# Editing a nanobody against an Abi family protein

The starting design is a 118-residue nanobody that sits against a mostly helical patch of its target, an Abi family protein from Actinomycetes.

Target sequence: MSSCTPLEVLLRTRFAYAYGRHVGVTGMFARGEGFTQSPHPGAKRVEEHALSNLDRSKEAFVAHYRDEIKQGHTCKPEAYDRMPIWVAVEAFSFGSLSRLIEASSDSGVLDDIAESMNTSRKLLPGQVKSFVYLRNRIAHCAQLWNHRVRDVPGLQPKATRKIKQKYRNFSDHSNYKILVALDDVATRSRISIGWLSETIEPVLDKHRLLARGIAEPARYGELSPD

Starting nanobody: EVQLVESGGGLVQPGGSLRLSCAASDYTISFPVMGWYRQAPGKGREFVAAIFYGGGTFYADSVKGRFTISRDNSKNTVYLQMNSLRAEDTAVYYCAAYSRSRGVFLYWGQGTQVTVSS

Predicted structure:
């Protein structure tokens, strides 16, 4: 239950590498370098989500950097000036990482991540947001079936054509669509092959009520008895 | 349970060279990033160099062109070739390796002393 998915691990690693290449290795992330900010007055800067994670972290590797910069007792970006991005990303929530990836469209960082994962730069931010949503529901033992997803991921055109051959029928606002996107990205990234078909589908085949609830939540009342 | 073992430190004259090595004790763990940090007396621990599993490298500005990081993934070992050493390079050098396998994300070695003195 405690496993971060291999995909979450990959995203943290790829973001750290791409950010280090295109922006800087230490400290710049805490100062907002390389991130596109919201144009709305009063909007929270995107790096503040990640800074909140660092400031609140009880991990020794984070405290190490905070404790080295004790002059003035301020929770300012300079506390993390010596922290490498690949150390910092381990303290970010998956939600904060998703926000930083989405904000990285103008720096070359998003392009680098998408290229390294053989996936679409246009789709990746929305897909990652959906993966965060799914992970949070699983982590809280939340019900996946019979639930309409508000923010649905896009699928690449090749994945769409293969959906008819590979996956069960599903509605556009289903958690199953998120599983399809996850399987596609994992396959393209060489993390796994056949995860959905070999791990998830056997469970769904044994529990048709659950399968309909996950794939076609709006049609839940039409399910046959098991 | 994971132990990082550094070697190669010592006393060297300015302009000299040293090669540091660091081996991880657990071959079943893959380390996406390995690297070197250093701490001089009275200062904080600072980043020196890092190398990603796929070979990408990063260096602090103070060591670019003089230090070269490399790794042998089959041995879970990282190396730091330090050339044109200066007095300001005097520090305890710590090996670091990142992993997510145990909820401890960053493993540190015990450190090896490098002293550059005439």
């Amino acid at each position: 239950m405690s496993s971060c998915t291999p995909l979450e691990v990959l995203l943290r690693t790829r973001f750290a590498y791409a950010y280090g290449r295109h922006v800087g290795v230490t400290g710049m992330f805490a100062r907002g370098e390389g991130f596109t900010q919201s144009p709305h007055p009063g909007a929270k800067r995107v790096e503040e989500h990640a800074l909140s994670n660092l400031d609140r972290s009880k991990e020794a590797f984070v405290a190490h950097y905070r404790d080295e910069i004790k002059q003035g007792h301020t929770c300012k970006p300079e506390a993390y000036d010596r922290m490498p991005i690949w150390v910092a990303v381990e303290a970010f929530s998956f939600g904060s990482l998703s926000r930083l990836i989405e904000a990285s469209s103008d720096s070359g960082v998003l392009d680098d991540i998408a290229e390294s994962m053989n996936t679409s730069r246009k789709l990746l931010p929305g897909q990652v947001k959906s993966f965060v949503y799914l992970r949070n529901r699983i982590a809280h033992c939340a019900q996946l079936w019979n639930h309409r997803v508000r923010d649905v991921p896009g699928l690449q055109p090749k994945a769409t054509r293969k959906i008819k051959q590979k996956y069960r029928n599903f509605s556009d606002h289903s958690n199953y669509k998120i599983l399809v996107a996850l399987d596609d990205v994992a396959t393209r990234s060489r993390i796994s092959i056949g995860w959905l078909s070999e791990t998830i589908e056997p469970v769904l085949d044994k529990h048709r009520l659950l399968a309909r609830g996950i794939a076609e939540p709006a049609r839940y009342g039409e399910l046959s008895p098991d | 349970e994971v132990q990082l073992v550094e070697s190669g430190g010592g006393l060297v004259q300015p302009g000299g060279s040293l090669r540091l090595s660091c081996a991880a004790s657990d071959y079943t763990i893959s380390f996406p990033v390995m690297g070197w940090y250093r701490q001089a007396p009275g200062k904080g621990r600072e980043f020196v160099a890092a190398i990603f599993y796929g070979g990408g490298t990063f260096y602090a500005d103070s060591v670019k062109g003089r230090f070269t990081i490399s790794r042998d993934n089959s041995k879970n070992t990282v190396y730091l070739q330090m050339n044109s050493l200066r007095a300001e390079d005097t520090a305890v050098y710590y090996c670091a390796a990142y992993s997510r396998s145990r909820g401890v994300f960053l493993y540190w070695g015990q450190g090896t002393q490098v002293t550059v003195s005439s």

Numbering runs sequentially along each chain, without an antibody scheme. The binder's V33, F47, A50, F52 and F58 gather around the target's W86, while Y98 and R100 in CDR3 reach the target's E90. All structures and outcomes here are computed rather than measured, and real binding may differ.

Each mutant is compared with the parent sequence, meaning the best design so far.

## L106→E

Q: The binder's L106, in CDR3, rests against target F61. Before L106→E goes on an order sheet, is it predicted to hurt binding?

A: Yes, predicted binding suffers, and the parent sequence stands. The mutant has no reliable placement on the target. Trading a greasy contact for a charge may be costly, at least among these neighbouring residues.

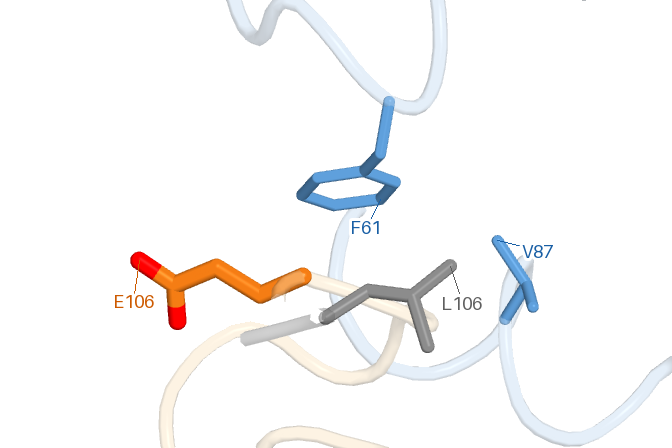
L106→E laid onto the parent's pose near target F61 and V87, with the old side chain gray, the new one orange and target residues blue. Dashes in these pictures mark polar contacts in a single prediction; the text counts only contacts that most of the models share.

## A50→S/F58→L/R100→K

Q: Binder A50 touches target W86, binder F58 spans target Y17, G20, R21, V25 and W86, and binder R100 forms a salt bridge with target E90. Does A50→S/F58→L/R100→K hold on more tightly?

A: Seemingly not; its modelled grip loosens, and the edits are dropped. No dependable pose emerges, and the blame cannot be assigned to any one change.

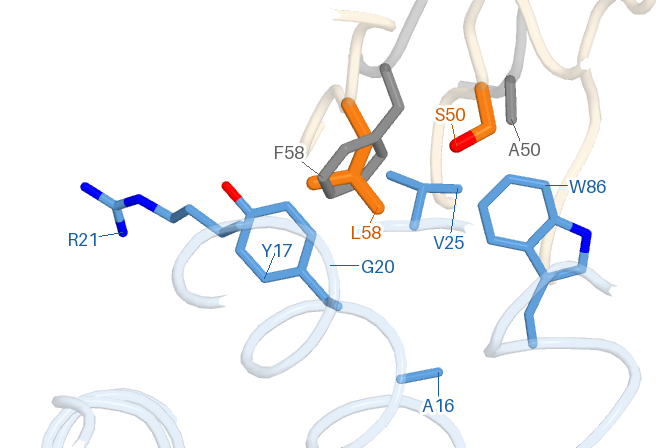
F58→L and A50→S, with target residues including Y17, V25 and W86.

## F52→S

Q: In CDR2, F52 lies against the target's T13, Y17 and W86. Assume F52→S is introduced. Is binding predicted to drop?

A: Yes, it is predicted to drop, so F52 stays. The new arrangement is uncertain, but a small polar serine probably cannot cover the surface that the ring does.

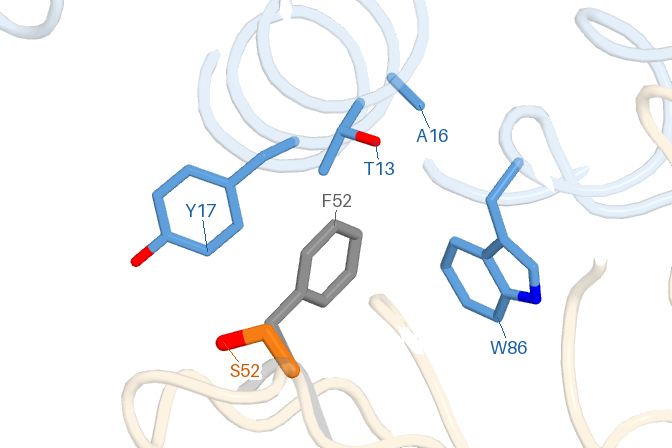
F52→S overlaid on the parent's pose, beside target T13, A16, Y17 and W86.

## A50→F

Q: The methyl group of A50, in CDR2, meets target W86. Is the A50→F mutant going to bind worse?

A: Yes, worse, according to the prediction, and alanine is retained. With no trustworthy pose to inspect, a reasonable guess is that phenylalanine crowds the space the target's tryptophan occupies.

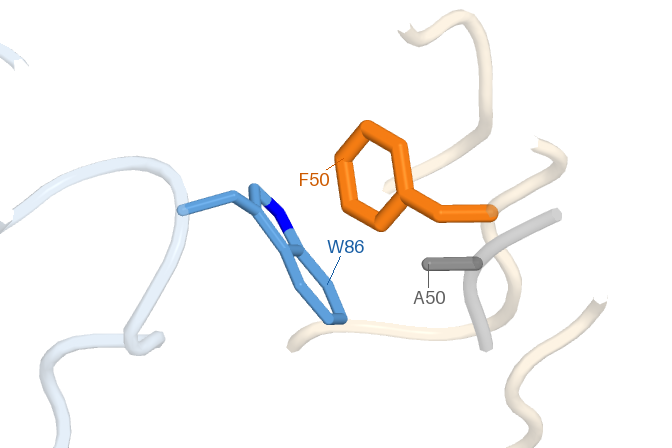
A50→F next to target W86.

## G56→F/F58→N/L106→V

Q: Binder G56 grazes target Y17, binder F58 covers the patch between target Y17 and W86, and binder L106 meets target F61. Would ordering G56→F/F58→N/L106→V mean giving up some binding?

A: Yes, binding is expected to suffer, and none of these edits carries forward. The complex is too uncertain to read. Losing the ring at 58 could matter, but so could either other change.

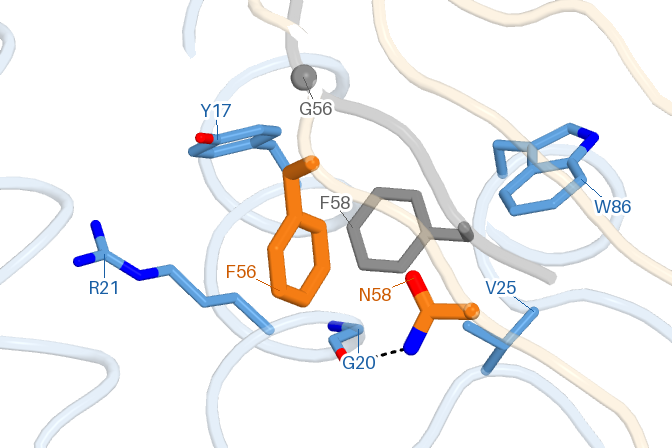
F58→N and G56→F, with target Y17, G20, R21, V25 and W86.

## F58→Q

Q: The ring of F58, in CDR2, contacts the target's Y17, G20, R21, V25 and W86. Does F58→Q alone give a tighter hold?

A: Seemingly not; the computed hold weakens, and the parent sequence is unchanged. The mutant finds no clear binding position. Flexible, polar glutamine is likely a poor substitute for a broad hydrophobic face.

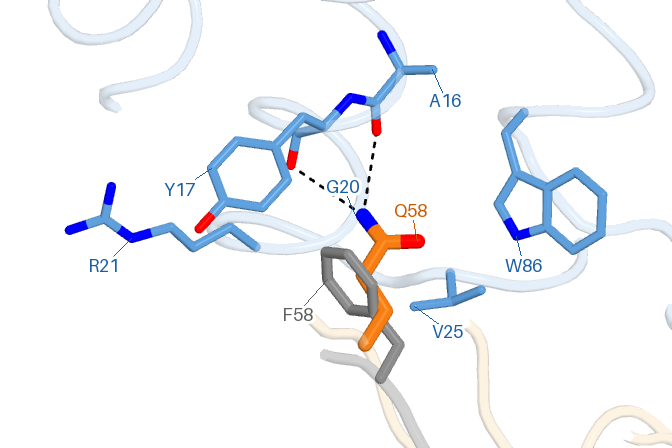
F58→Q among target residues including Y17, R21 and W86.

## F52→I/G56→L/R100→S

Q: Binder F52 touches target T13, Y17 and W86, and binder G56 brushes that same Y17. Binder R100 lies against target V9 and pairs with target E90. With F52→I/G56→L/R100→S, is binding predicted to fall?

A: Yes, it is predicted to fall, and the mutant is set aside. Its contacts cannot be assigned reliably. It gives up both an aromatic ring and a positive charge while adding bulk, and any of these might contribute.

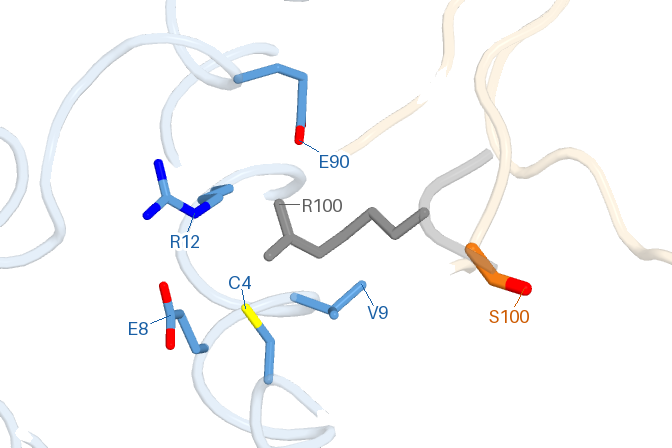
R100→S placed on the parent's pose, with target residues including V9, R12 and E90.

## G56→Y

Q: G56, in CDR2, makes only glancing contact with target Y17. Will the G56→Y mutant bind worse?

A: Yes, it is modelled as worse, so glycine remains. No convincing pose shows why. The loop may need glycine's backbone freedom, or it may lack room for a large side chain.

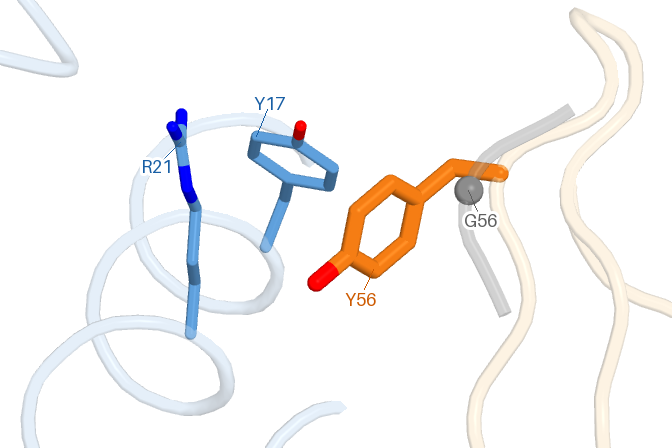
G56→Y near target Y17 and R21.

## F105→I

Q: F105, in CDR3, has no consistent contact with the target. Before F105→I is ordered, should we expect it to hurt binding?

A: No, it actually helps predicted binding, and this mutant becomes the parent sequence. I105 makes no lasting target contact either, so direct contacts do not explain the gain. A smaller, branched side chain might change how the loop settles.

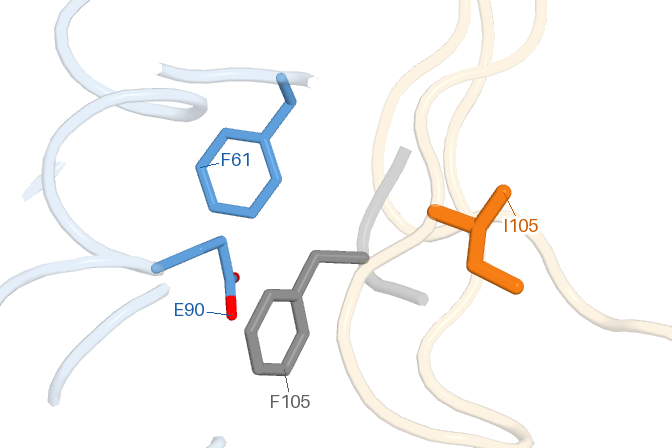
F105→I, with target F61 and E90.

## F58→L/Y98→K/R100→K

Q: Binder F58 still spans target Y17 and W86. Binder Y98 touches target W86 and hydrogen-bonds to target E90, the salt-bridge partner of binder R100. Does F58→L/Y98→K/R100→K grip more tightly?

A: Seemingly not; its predicted grip loosens, and the parent sequence stays. L58 keeps most of the ring's contacts but misses target W86, which also loses binder F47 and gains binder Y37. K98 forms a salt bridge with target E90 and a hydrogen bond to the backbone of target W86, while K100 disengages. The new polar bonds apparently do not offset the losses, though no edit is isolated.

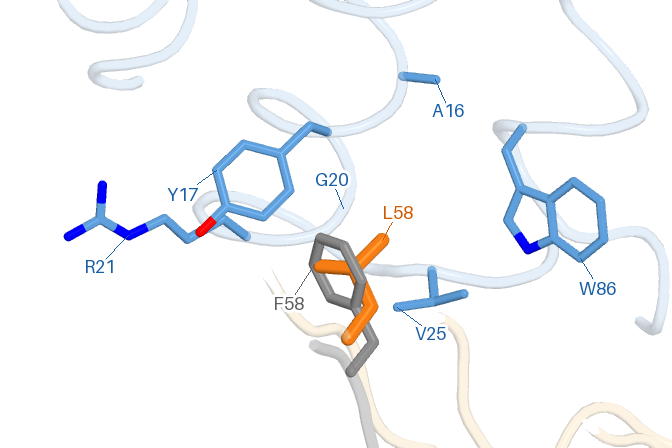
F58→L, with target residues including Y17, V25 and W86.

## F58→K

Q: Binder F58 sits among the target's Y17, G20, R21, V25 and W86. Suppose F58→K is introduced. Is binding predicted to drop?

A: Yes, it is predicted to drop sharply, and the edit is discarded. There is no credible pose. Lysine removes the aromatic surface and would bring a positive charge close to target R21, both plausible penalties.

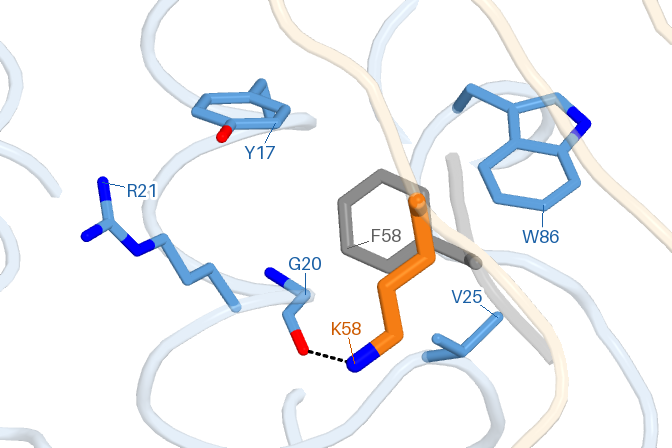
F58→K beside target Y17, G20, R21, V25 and W86.

## Y98→F/R102→G/L106→E

Q: Within CDR3, Y98 contacts target W86 and hydrogen-bonds to target E90, R102 has no stable target partner, and L106 leans on target F61. Is Y98→F/R102→G/L106→E going to bind worse?

A: No, it is predicted to bind far better, and it becomes the parent sequence. F98 gives up the hydrogen bond and nestles against target W86 and V87. E106 lies along target F61, Y65 and V87 and hydrogen-bonds to target H64 and Y65. Binder I105 takes over from V104 against target F61 and E90, while binder R100 leaves target V9.

L106→E alone lowers predicted binding in the starting design, so context appears to matter. The accompanying edits, or the inherited I105, may let CDR3 settle where glutamate finds polar partners. No single edit can take the credit.

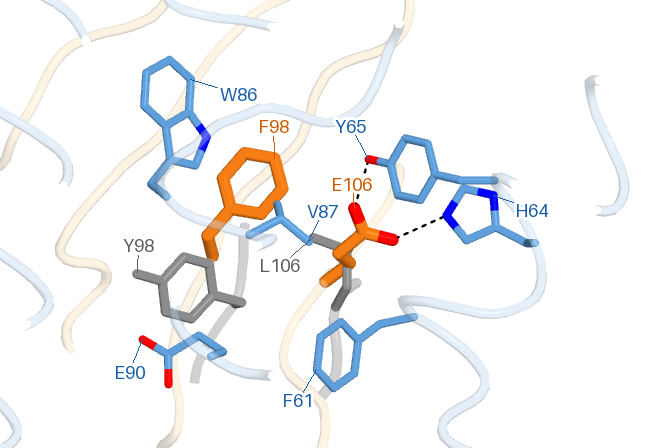
L106→E and Y98→F, with target F61, H64, Y65, W86, V87 and E90.

## R100→T

Q: Binder R100 makes a salt bridge with target E90 but also sits near the like-charged target R12. If R100→T goes on the order sheet, does binding suffer?

A: Yes, computed binding suffers badly, so arginine stays. T100 still touches target E90 but cannot pair with its charge. Binder V104 replaces I105 against target F61 and E90, and binder F58 loses target W86. The salt bridge seems to be worth more than any relief from repulsion.

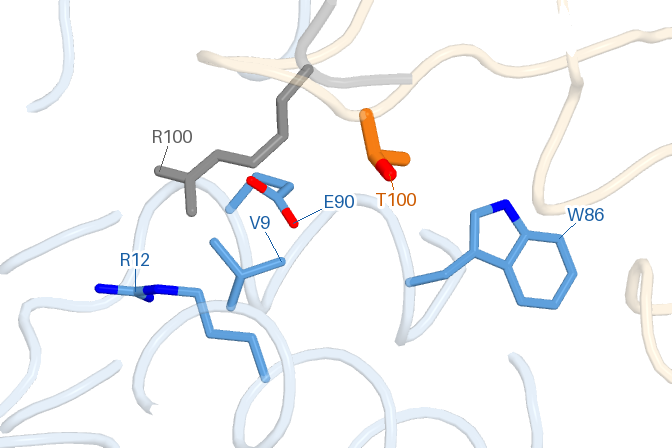
R100→T, with target V9, R12, W86 and E90.

## A50→F in the current parent sequence

Q: Binder A50 still touches target W86, though CDR3 has since changed. Does A50→F now hold the target more tightly?

A: Seemingly not; the modelled grip is far looser, and A50 is kept. Again no reliable complex emerges. A loss in both backgrounds supports the idea that there is little spare room beside the tryptophan.

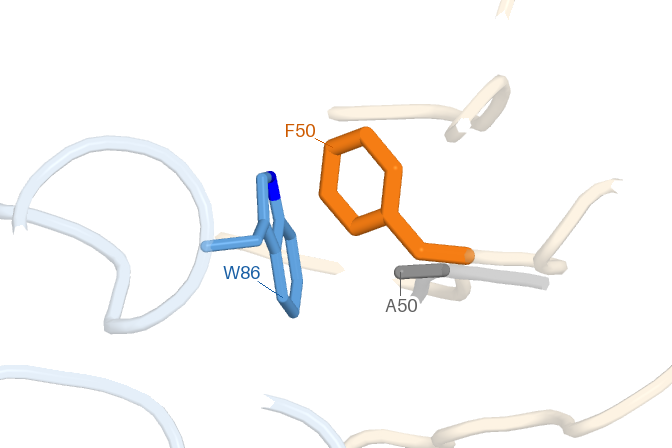
A50→F and the target's W86.

## R100→Y

Q: Binder R100 both lies against target E90 and balances its charge. Assume R100→Y is made. Is binding predicted to decline?

A: Yes, a steep decline is predicted, and the parent sequence holds. Y100 touches target E90 and hydrogen-bonds to the backbone of target W86, but the salt bridge is gone. As with threonine, binder V104 displaces I105 at the interface and binder F58 loses target W86. Bulk and a hydrogen bond apparently cannot replace arginine's charge and reach.

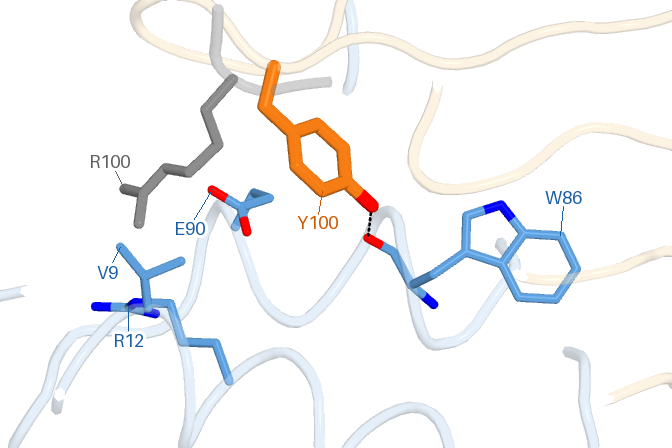
R100→Y near target V9, R12, W86 and E90.

## P32→L

Q: P32, in CDR1, makes no persistent contact with the target. Is the P32→L mutant going to bind worse?

A: No, it is expected to bind better, and the edit is carried forward. L32 reaches target T13. Binder R100 gains a hydrogen bond to that threonine and regains target V9, and binder F98 now touches target E90. Leucine probably adds useful nonpolar surface, and removing proline may also let nearby residues adjust.

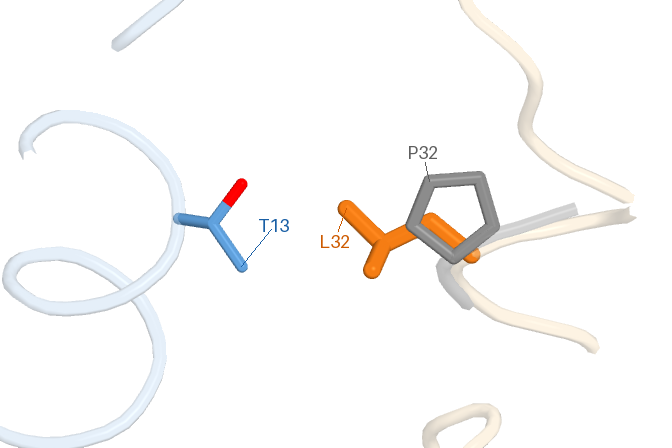
P32→L beside target T13.

## The resulting design

The best design overall carries P32→L/Y98→F/R102→G/F105→I/L106→E. It is predicted to bind far better than the start, with a confidently modelled interface.

Final nanobody: EVQLVESGGGLVQPGGSLRLSCAASDYTISFLVMGWYRQAPGKGREFVAAIFYGGGTFYADSVKGRFTISRDNSKNTVYLQMNSLRAEDTAVYYCAAFSRSGGVIEYWGQGTQVTVSS

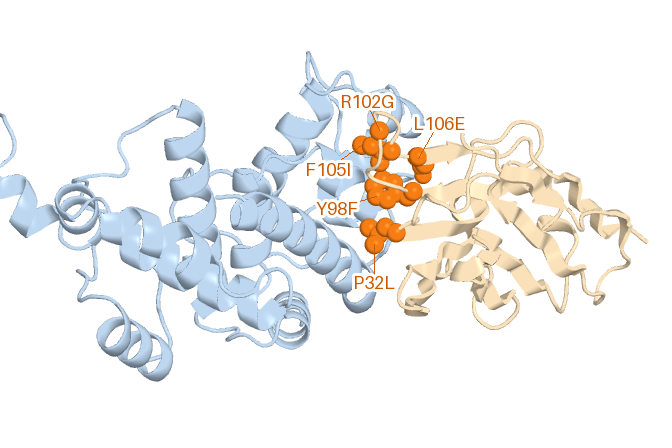
The whole final complex, with the target pale blue, the binder pale orange and side chains that differ from the start as orange spheres.

## What this target wants from a binder

The predictions favor a hydrophobic cradle for target W86, built from binder V33, F47, A50, F52, F58 and F98. Within it, they prefer a small side chain at 50 and aromatic rings at 52 and 58, which also cover target Y17.

Next to that cradle, they favor arginine at binder position 100 to pair with target E90, and leucine at 32 to meet target T13. Isoleucine is preferred to phenylalanine at 105, where it ends up against target F61 and E90. Binder E106 offers a hydrogen bond to target Y65, but is supported only in the company of F98, G102 and I105.

The binder changes to avoid, on these predictions, are bulk at 50 or 56, a small polar residue at 52, polar or positively charged replacements at 58, and the loss of arginine at 100.